# Fitting a minibinder to a bacterial heme NO-binding domain

The target surface covered here is a largely hydrophobic pocket in a bacterial heme NO-binding domain-containing protein, lined by helices and strands and bordered by charged residues. The binder, a 67-residue minibinder with three helices, meets it mainly through its first helix and the following loop. All structures and binding effects described here are computed, and none has been measured.

Target sequence: MKGIVFTEFVSMVESQFGEDMFDDILDAVQPKSEGAYTAVGTYDHQELVDMVVELSKLCDTPVPALVHAFGLHMGKVFSEKFTSFFIEAGSTIKFLEAIDNHIHVEVRKLYPDAELPVFSFEHVESPTEHFALHYQSTRGFADLALGLIESTSAYFGETFNIDREDWVEGDIHHAIFRLTSA

Starting binder: NSAEIRRRLRIIAFIIYFIFFFFFDLSDEKEEKLAEIMEEIEEYEKGNLDDSDGEKIIEKYREVLKQ

Predicted complex (target, then binder):
Amino acid sequence: MKGIVFTEFVSMVESQFGEDMFDDILDAVQPKSEGAYTAVGTYDHQELVDMVVELSKLCDTPVPALVHAFGLHMGKVFSEKFTSFFIEAGSTIKFLEAIDNHIHVEVRKLYPDAELPVFSFEHVESPTEHFALHYQSTRGFADLALGLIESTSAYFGETFNIDREDWVEGDIHHAIFRLTSA
Amino acid sequence: NSAEIRRRLRIIAFIIYFIFFFFFDLSDEKEEKLAEIMEEIEEYEKGNLDDSDGEKIIEKYREVLKQ
Repeated sequence: MKGIVFTEFVSMVESQFGEDMFDDILDAVQPKSEGAYTAVGTYDHQELVDMVVELSKLCDTPVPALVHAFGLHMGKVFSEKFTSFFIEAGSTIKFLEAIDNHIHVEVRKLYPDAELPVFSFEHVESPTEHFALHYQSTRGFADLALGLIESTSAYFGETFNIDREDWVEGDIHHAIFRLTSA
Repeated sequence: NSAEIRRRLRIIAFIIYFIFFFFFDLSDEKEEKLAEIMEEIEEYEKGNLDDSDGEKIIEKYREVLKQ
């Protein structure tokens, strides 16, 4: 797992829970990295999982809610680092369509076909017109995608009703987010 | 031309950032190459690299996609 995931997690913890909270997480988890993450480094994803679980214990907040908070943080980071991409998209729907297009055209080339993660966004006409985001992962981070949708809609000043369905097939966690205008 | 190079590099940087947060199962070799590209884009955006370097960064990204 790339170090920038860890540095952004640390940034979220410090901004939302204070610098003392990250020190408390490190004291409890004692990760091999010693918390000295660099964006360009590579670290075991288990360190992130262990730190999220410890944060959950320390702040009495369920892991799914913390993954959601991280998704909200990441959506804000995207809007700050990639503002021109948001401006060119002009809406939440157009932003998610642009991501789906890049995944289909470019990201698929980076993965073996049988192991491609799913992040797909489609217009559904029937029975009720809506847009559906399908996210699948082996790590159950679907709440990250929810945080991205919500932070992006906040950026554009848009409100959606989001109907969510989750299921598991073997080790694969699936979520569909069905967006309709509120 | 400079505007097009900058625009394409912004899109590439966004895609790499997105991959690191949403798509975890990339090979270590590809992750390192994408991280190097992201650093080079940052140097271009700081003004430390010129448009000729920007075009080399775009080509480097295309080579990673071919693997």

Each step makes substitutions in the parent sequence, the best design so far, which is replaced only when a variant ranks higher. Substituted residues belong to the binder, and the partners they contact belong to the target. Because substitutions come in groups, explanations are inferences.

## Step 1

Binder Leu26, in the loop, rests against target Leu110 and Tyr111, while Tyr61 in helix 3 hydrogen-bonds to Glu106. What do Leu26Val and Tyr61Lys do?

Prediction: The modelled interaction gets weaker. Lys61 forms a salt bridge with Glu106, but Val26 only grazes its partners. The shorter side chain probably leaves this hydrophobic patch poorly covered.

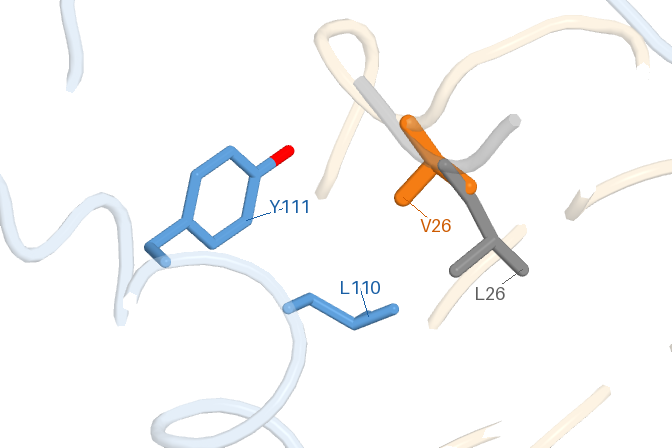
Leu26Val beside target Leu110 and Tyr111, with the old side chain gray, the new one orange and target residues blue. These views use one predicted model apiece and draw its polar contacts as dashes; the discussion ignores those that don't recur across predictions.

## Step 2

In helix 1, Arg7 forms a salt bridge with target Glu88, and Phe20 lies against Lys2 and Ile4. Leu26 covers Leu110 and Tyr111. How does Arg7Glu with Phe20Tyr and Leu26Glu fare?

Prediction: It ranks lower. Tyr20 keeps the same partners, but Glu7 puts a negative charge near Glu88, and Glu26 loses Leu110. Repulsion and lost hydrophobic contact may both contribute.

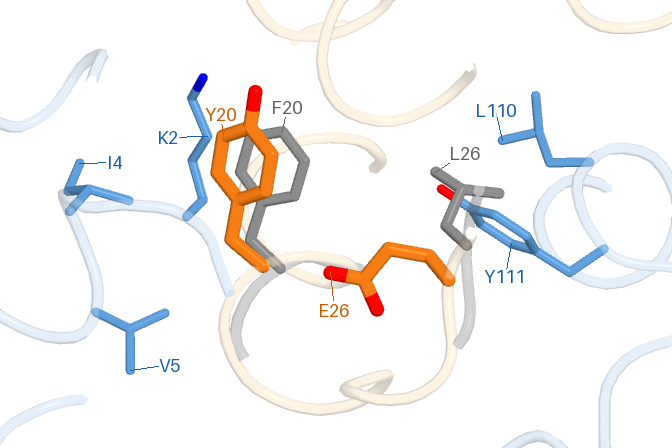
Phe20Tyr and Leu26Glu with target Lys2, Ile4, Leu110 and Tyr111.

## Step 3

Ile15 in helix 1 touches target His102, and Leu26 touches Leu110 and Tyr111. What follows from Ile15Glu and Leu26Ala?

Prediction: The pair is expected to reduce affinity. Glu15 hydrogen-bonds to His102 but sits near the like-charged Glu106, while Ala26 reaches only Tyr111. The new bond apparently cannot offset these costs.

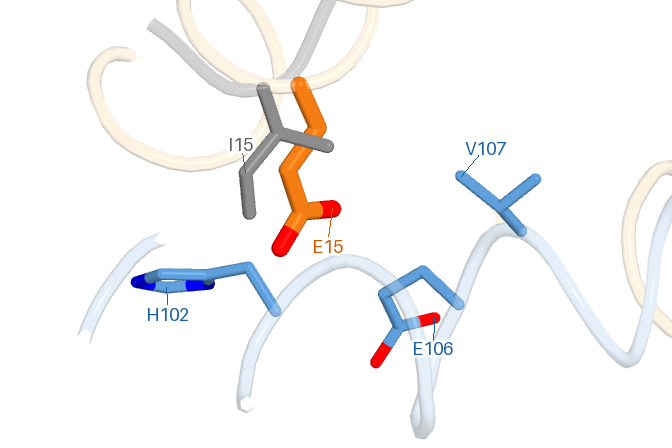
Ile15Glu with target His102, Glu106 and Val107.

## Step 4

Phe18 in helix 1 contacts target Phe78, Ile99, Phe119 and Leu148. Nearby, Phe21 meets Ile4, Val5, Glu8, Phe70 and Met74. In the loop, Phe23 meets Ile103, Val107, Tyr111, Pro117 and Phe119. What happens with Phe18Ile, Phe21Tyr and Phe23Tyr?

Prediction: The variant ranks lower. Ile18 retains only Phe78, Tyr21 trades Ile4 for Phe78, and Tyr23 loses Ile103, Pro117 and Phe119 while gaining Val118. Isoleucine likely lacks reach, and the added hydroxyls may suit these greasy sites poorly.

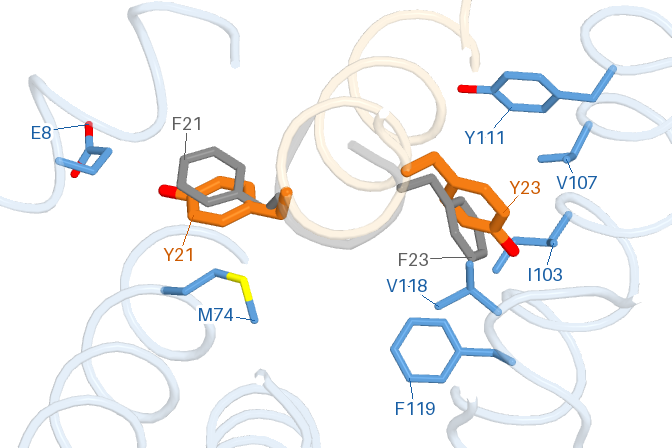
Phe21Tyr and Phe23Tyr with target Glu8, Met74, Val107 and Tyr111.

## Step 5

Arg10 in helix 1 hydrogen-bonds to the backbone of target Lys81 and touches Phe82. Asp25 in the loop pairs with Arg139, and Glu32 in helix 2 engages Lys2 and Thr42. What do Arg10Gln, Asp25Asn and Glu32Asp change?

Prediction: The ranking is about the same, so the parent sequence stays. Gln10 hydrogen-bonds to Ser84, Asn25 gives up its salt bridge and touches Tyr111, and Asp32 still pairs with Lys2. These polar contacts seem fairly exchangeable.

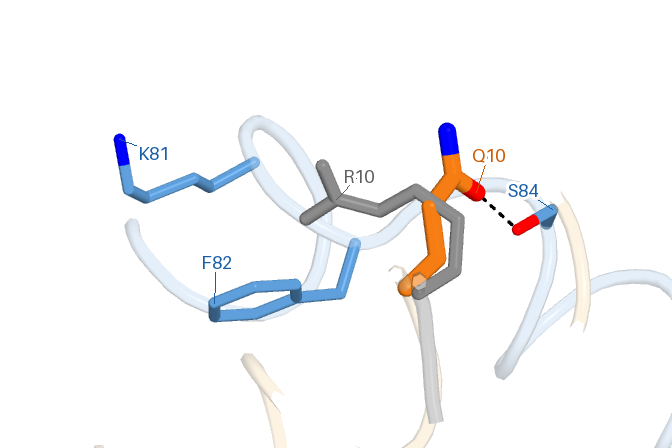
Arg10Gln with target Lys81, Phe82 and Ser84.

## Step 6

Phe22, ending helix 1, nestles among target Phe78, Phe119, Tyr135, Leu144, Ala145 and Leu148, and its backbone hydrogen-bonds to Tyr135. Phe21 occupies the site around Val5 and Met74. How do Phe21Ile and Phe22Arg perform?

Prediction: The modelled interaction gets much weaker. Ile21 touches only Met74 and Phe78, and Arg22 merely brushes Pro117, Tyr135 and Phe141. Neither seems to fill the space left by a ring, and burying arginine's charge would be costly.

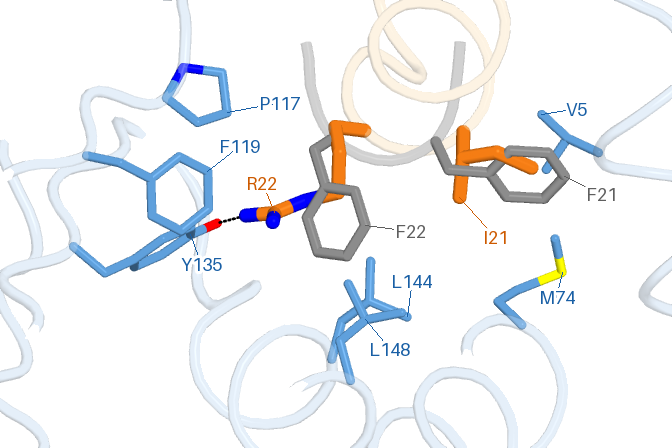
Phe21Ile and Phe22Arg with target Val5, Met74, Tyr135 and Leu148.

## Step 7

Phe23 spans the target patch from Ile103 to Phe119, and Asp25 pairs with Arg139. What is the effect of Phe23Leu and Asp25Ile?

Prediction: Affinity is expected to fall. Leu23 keeps only Val107 and Pro117, while Ile25 exchanges the salt bridge for contact with Tyr111. Step 5 tolerates losing that bridge, so the smaller side chain at 23 is the likelier cause.

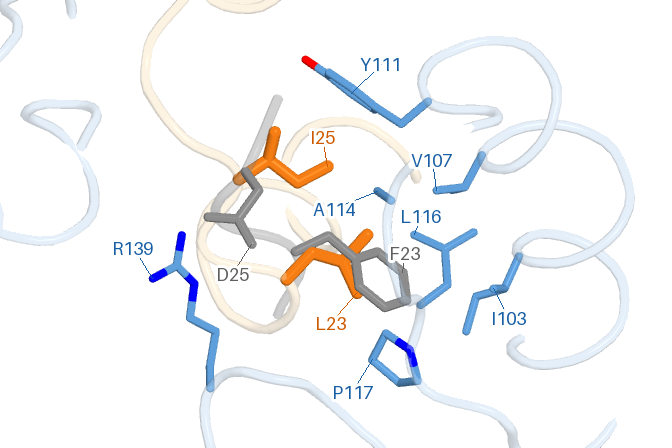
Phe23Leu and Asp25Ile with target Val107, Tyr111, Pro117 and Arg139.

## Step 8

Phe14 in helix 1 sits among target Phe78, Phe82, Phe85, Phe95 and Ile99, while Asp25 pairs with Arg139. Where do Phe14Trp and Asp25Tyr leave the design?

Prediction: It ranks lower. Trp14 keeps the same partners, and Tyr25 lies against Pro117 and Arg139 without a salt bridge. Binder Arg7 also loses its bridge to Glu88, so the larger ring may nudge the helix.

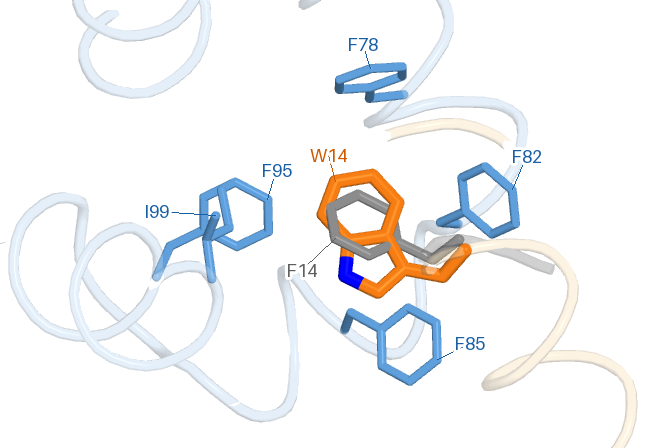
Phe14Trp among target Phe78, Phe82, Phe85, Phe95 and Ile99.

## Step 9

Phe14 occupies the target's aromatic cluster, Phe20 touches Lys2 and Ile4, and Phe23 covers the patch around Val107. What comes of Phe14Asn, Phe20Met and Phe23Tyr?

Prediction: The design ranks far lower, and its placement is too uncertain to read contacts. A small, polar asparagine is plausibly a poor match for the cluster, though the other substitutions may share the cost.

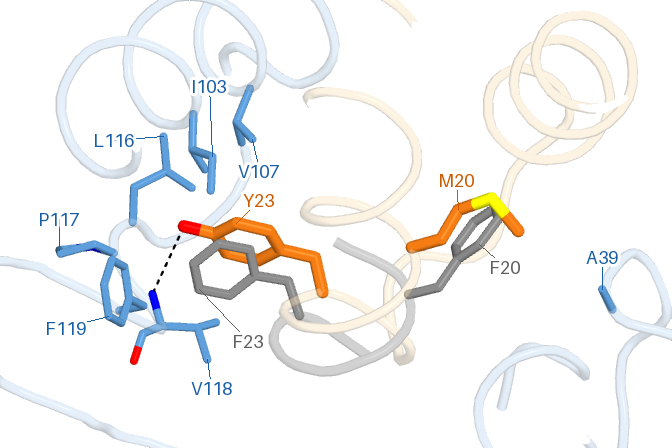
Phe23Tyr and Phe20Met with target Ala39, Ile103, Val107 and Phe119.

## Step 10

Tyr17 in helix 1 contacts target Ile4, Met74, Val77, Phe78, Lys81 and Phe82 and hydrogen-bonds to Glu8. Lys66 in helix 3 has no lasting partner. What do Tyr17Arg and Lys66Asn do?

Prediction: The modelled interaction gets stronger, and this becomes the parent sequence. Arg17 retains Ile4, Phe82 and the like-charged Lys81, while Asn66 just grazes Lys109. Binder Met38 gains contact with Ile4, but Asp25 loses its salt bridge. These contacts do not explain the gain.

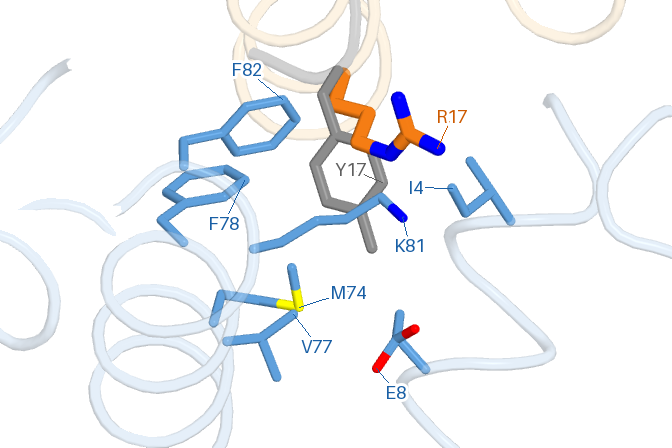
Tyr17Arg with target Ile4, Glu8, Lys81 and Phe82.

## Step 11

Arg7 pairs with target Glu88, Phe14 fills the aromatic cluster, and Leu65 in helix 3 touches Glu106, Lys109 and Leu110. How do Arg7Lys, Phe14Tyr and Leu65Gln compare?

Prediction: Together they are expected to reduce affinity. Gln65 hydrogen-bonds to Glu106, but Lys7 scarcely reaches Glu88, and Tyr14 loses Phe95. The cluster may accommodate a hydroxyl poorly.

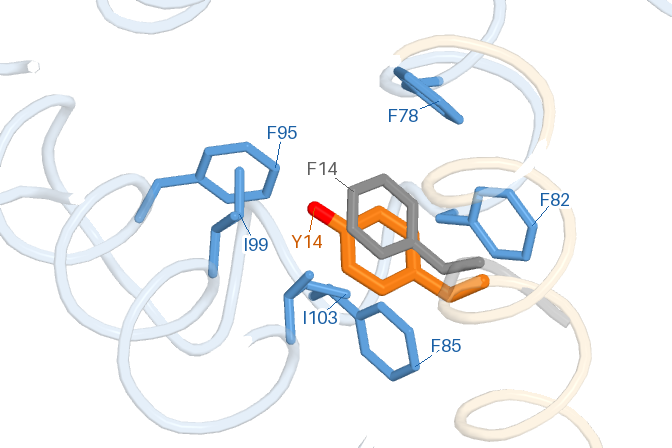
Phe14Tyr with target Phe78, Phe82, Phe85 and Phe95.

## Step 12

Arg7 bridges to target Glu88, and Phe20 lies against Lys2 and Ile4. What results from Arg7Val and Phe20Met?

Prediction: The modelled interaction gets much weaker. Val7 has no stable partner, while Met20 keeps both of its contacts. The lost salt bridge and ring may matter, but the contacts leave the size of the drop unexplained.

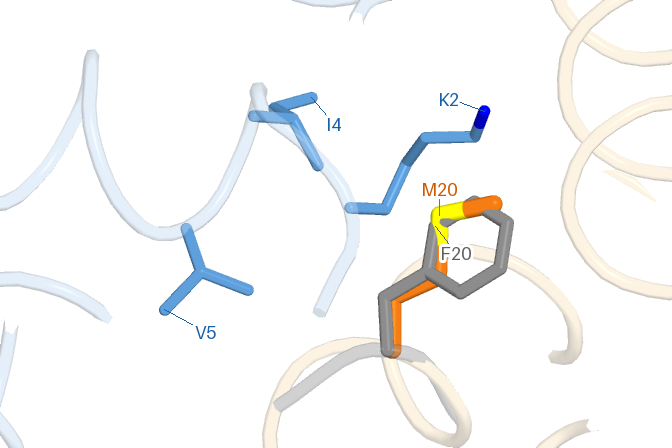
Phe20Met with target Lys2, Ile4 and Val5.

## Step 13

Phe22 now contacts target Tyr135, Leu144, Ala145 and Leu148, and Met38 in helix 2 touches Ile4. How do Phe22Ile and Met38Ile fare?

Prediction: The variant ranks far lower. Ile22 retains only Leu144 and loses the backbone bond to Tyr135, while Ile38 loses Ile4. Hydrophobicity alone seems insufficient at 22, where reach and shape probably count too.

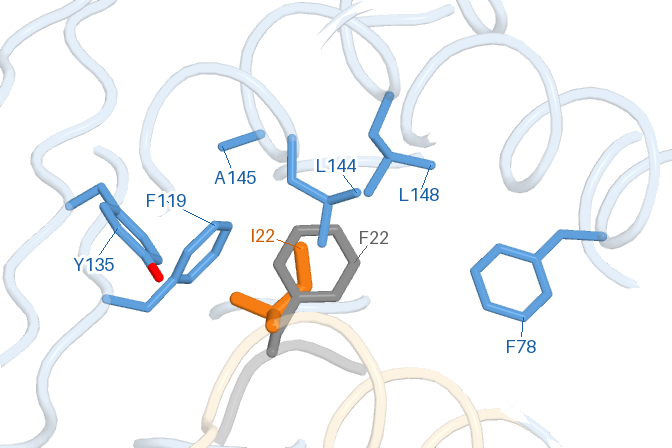
Phe22Ile with target Tyr135, Leu144, Ala145 and Leu148.

## Step 14

Phe22 sits between target Tyr135 and Leu148, and Glu39 in helix 2 touches Val40. What happens with Phe22Met and Glu39Asp?

Prediction: A large loss of affinity is expected, and no reliable binding arrangement emerges. Flexible methionine may be unable to stand in for a flat ring, although Asp39 could contribute.

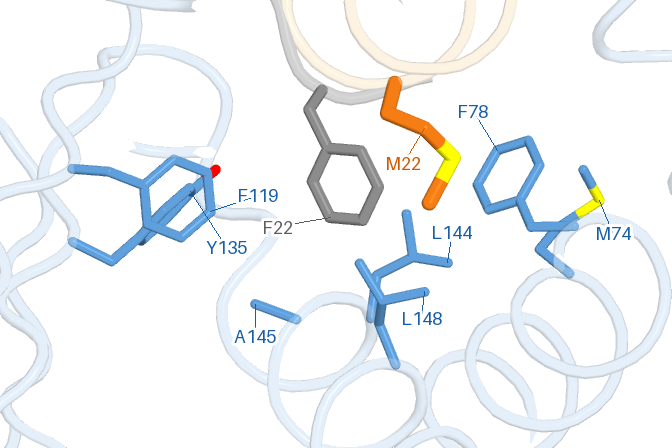
Phe22Met with target Phe119, Tyr135, Leu144 and Leu148.

## Step 15

Phe21 contacts the site around target Val5 and Met74, Phe22 lies by Tyr135 and Leu148, and Leu26 covers Leu110 and Tyr111. What do Phe21Tyr, Phe22Pro and Leu26Phe produce?

Prediction: This combination ranks far lower and cannot be placed with confidence. Proline removes both a ring and a backbone hydrogen-bond donor, making it a likely contributor.

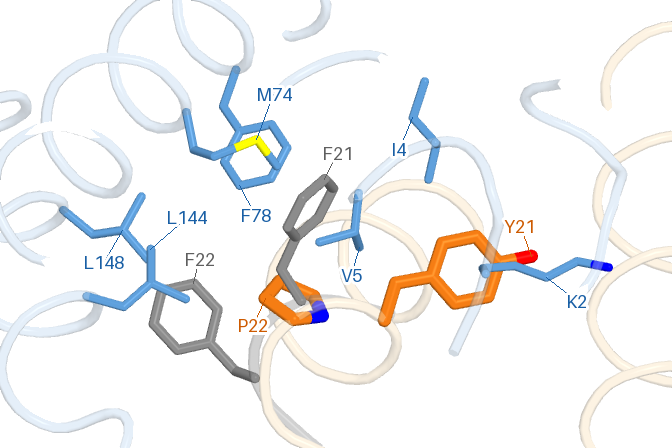
Phe21Tyr and Phe22Pro with target Val5, Met74, Leu144 and Leu148.

## Step 16

Phe18 reaches target Ile99, Phe119 and Leu148, while Phe21 meets Ile4, Val5, Glu8, Phe70 and Met74. What follows from Phe18Val and Phe21Arg?

Prediction: The modelled interaction gets much weaker, with the binder's position uncertain. Valine probably leaves a cavity, and arginine brings charge into a mostly nonpolar site despite the nearby Glu8.

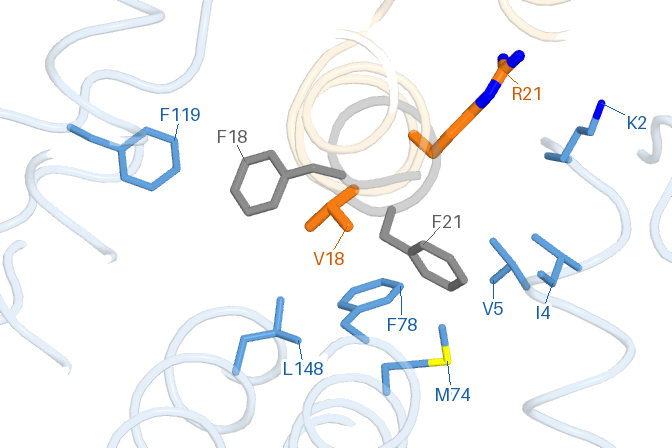
Phe21Arg and Phe18Val with target Val5, Met74, Phe119 and Leu148.

## Step 17

Ala13 in helix 1 touches target Phe82, Ala35 in helix 2 now touches Val40, and Leu65 meets Glu106, Lys109 and Leu110. What do Ala13His, Ala35Gly and Leu65Met do?

Prediction: They are expected to enhance affinity and are carried forward. His13 stays against Phe82, Gly35 skims Lys2, and Met65 keeps Glu106 and Leu110. Binder Arg10 and Ile11 gain Phe85, and Ile15 gains Ile103, while some other contacts lapse. Helix 1 may sit more snugly, but no single substitution can be credited.

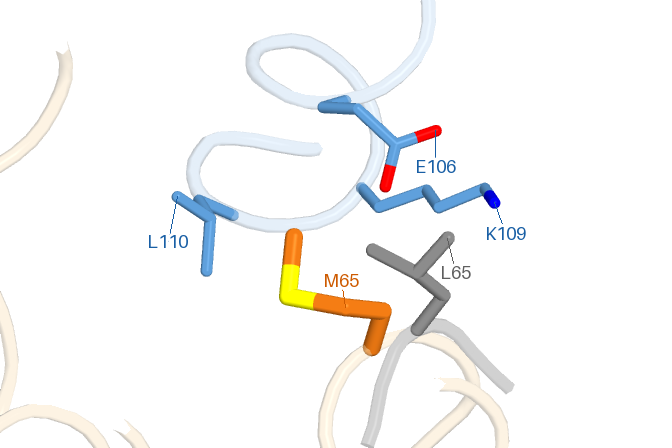
Leu65Met with target Glu106, Lys109 and Leu110.

## What the predictions favor

The best design comes from step 17 and carries Ala13His, Tyr17Arg, Ala35Gly, Lys66Asn and Leu65Met. It ranks higher than the start, and its interface is predicted with confidence.

Final binder: NSAEIRRRLRIIHFIIRFIFFFFFDLSDEKEEKLGEIMEEIEEYEKGNLDDSDGEKIIEKYREVMNQ

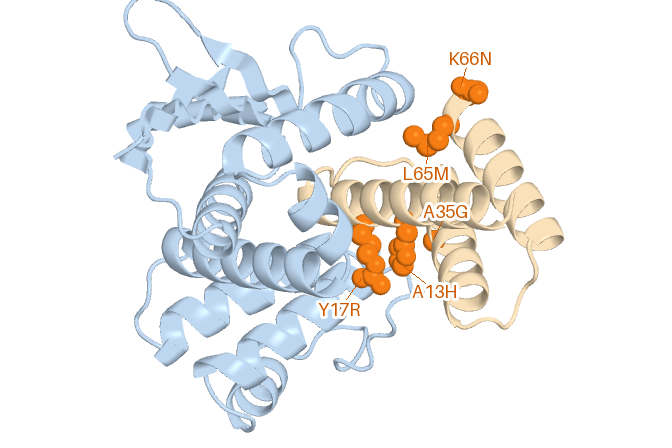
The final complex, with the target pale blue, the binder pale orange and side chains that differ from the start as orange spheres.

The predictions favor a core of binder phenylalanines: Phe14 in the target's aromatic cluster, Phe18 toward Ile99 and Phe119, Phe21 by Val5 and Met74, Phe22 between Tyr135 and Leu148, and Phe23 over Ile103 and Val107. Every variant that replaces one ranks lower, and far lower whenever Phe22 is involved, though none isolates a single substitution.

Around this core, they favor keeping binder Phe20 against target Lys2 and Ile4, Leu26 against Leu110, and Arg7 opposite Glu88. Binder positions 10, 25 and 32 appear to accept similar polar residues, and the favorable combinations alter 13, 17, 35, 65 and 66.

They argue against shrinking the core rings, adding hydroxyls, bulk or charge to them, and placing acidic side chains beside target Glu88 or Glu106.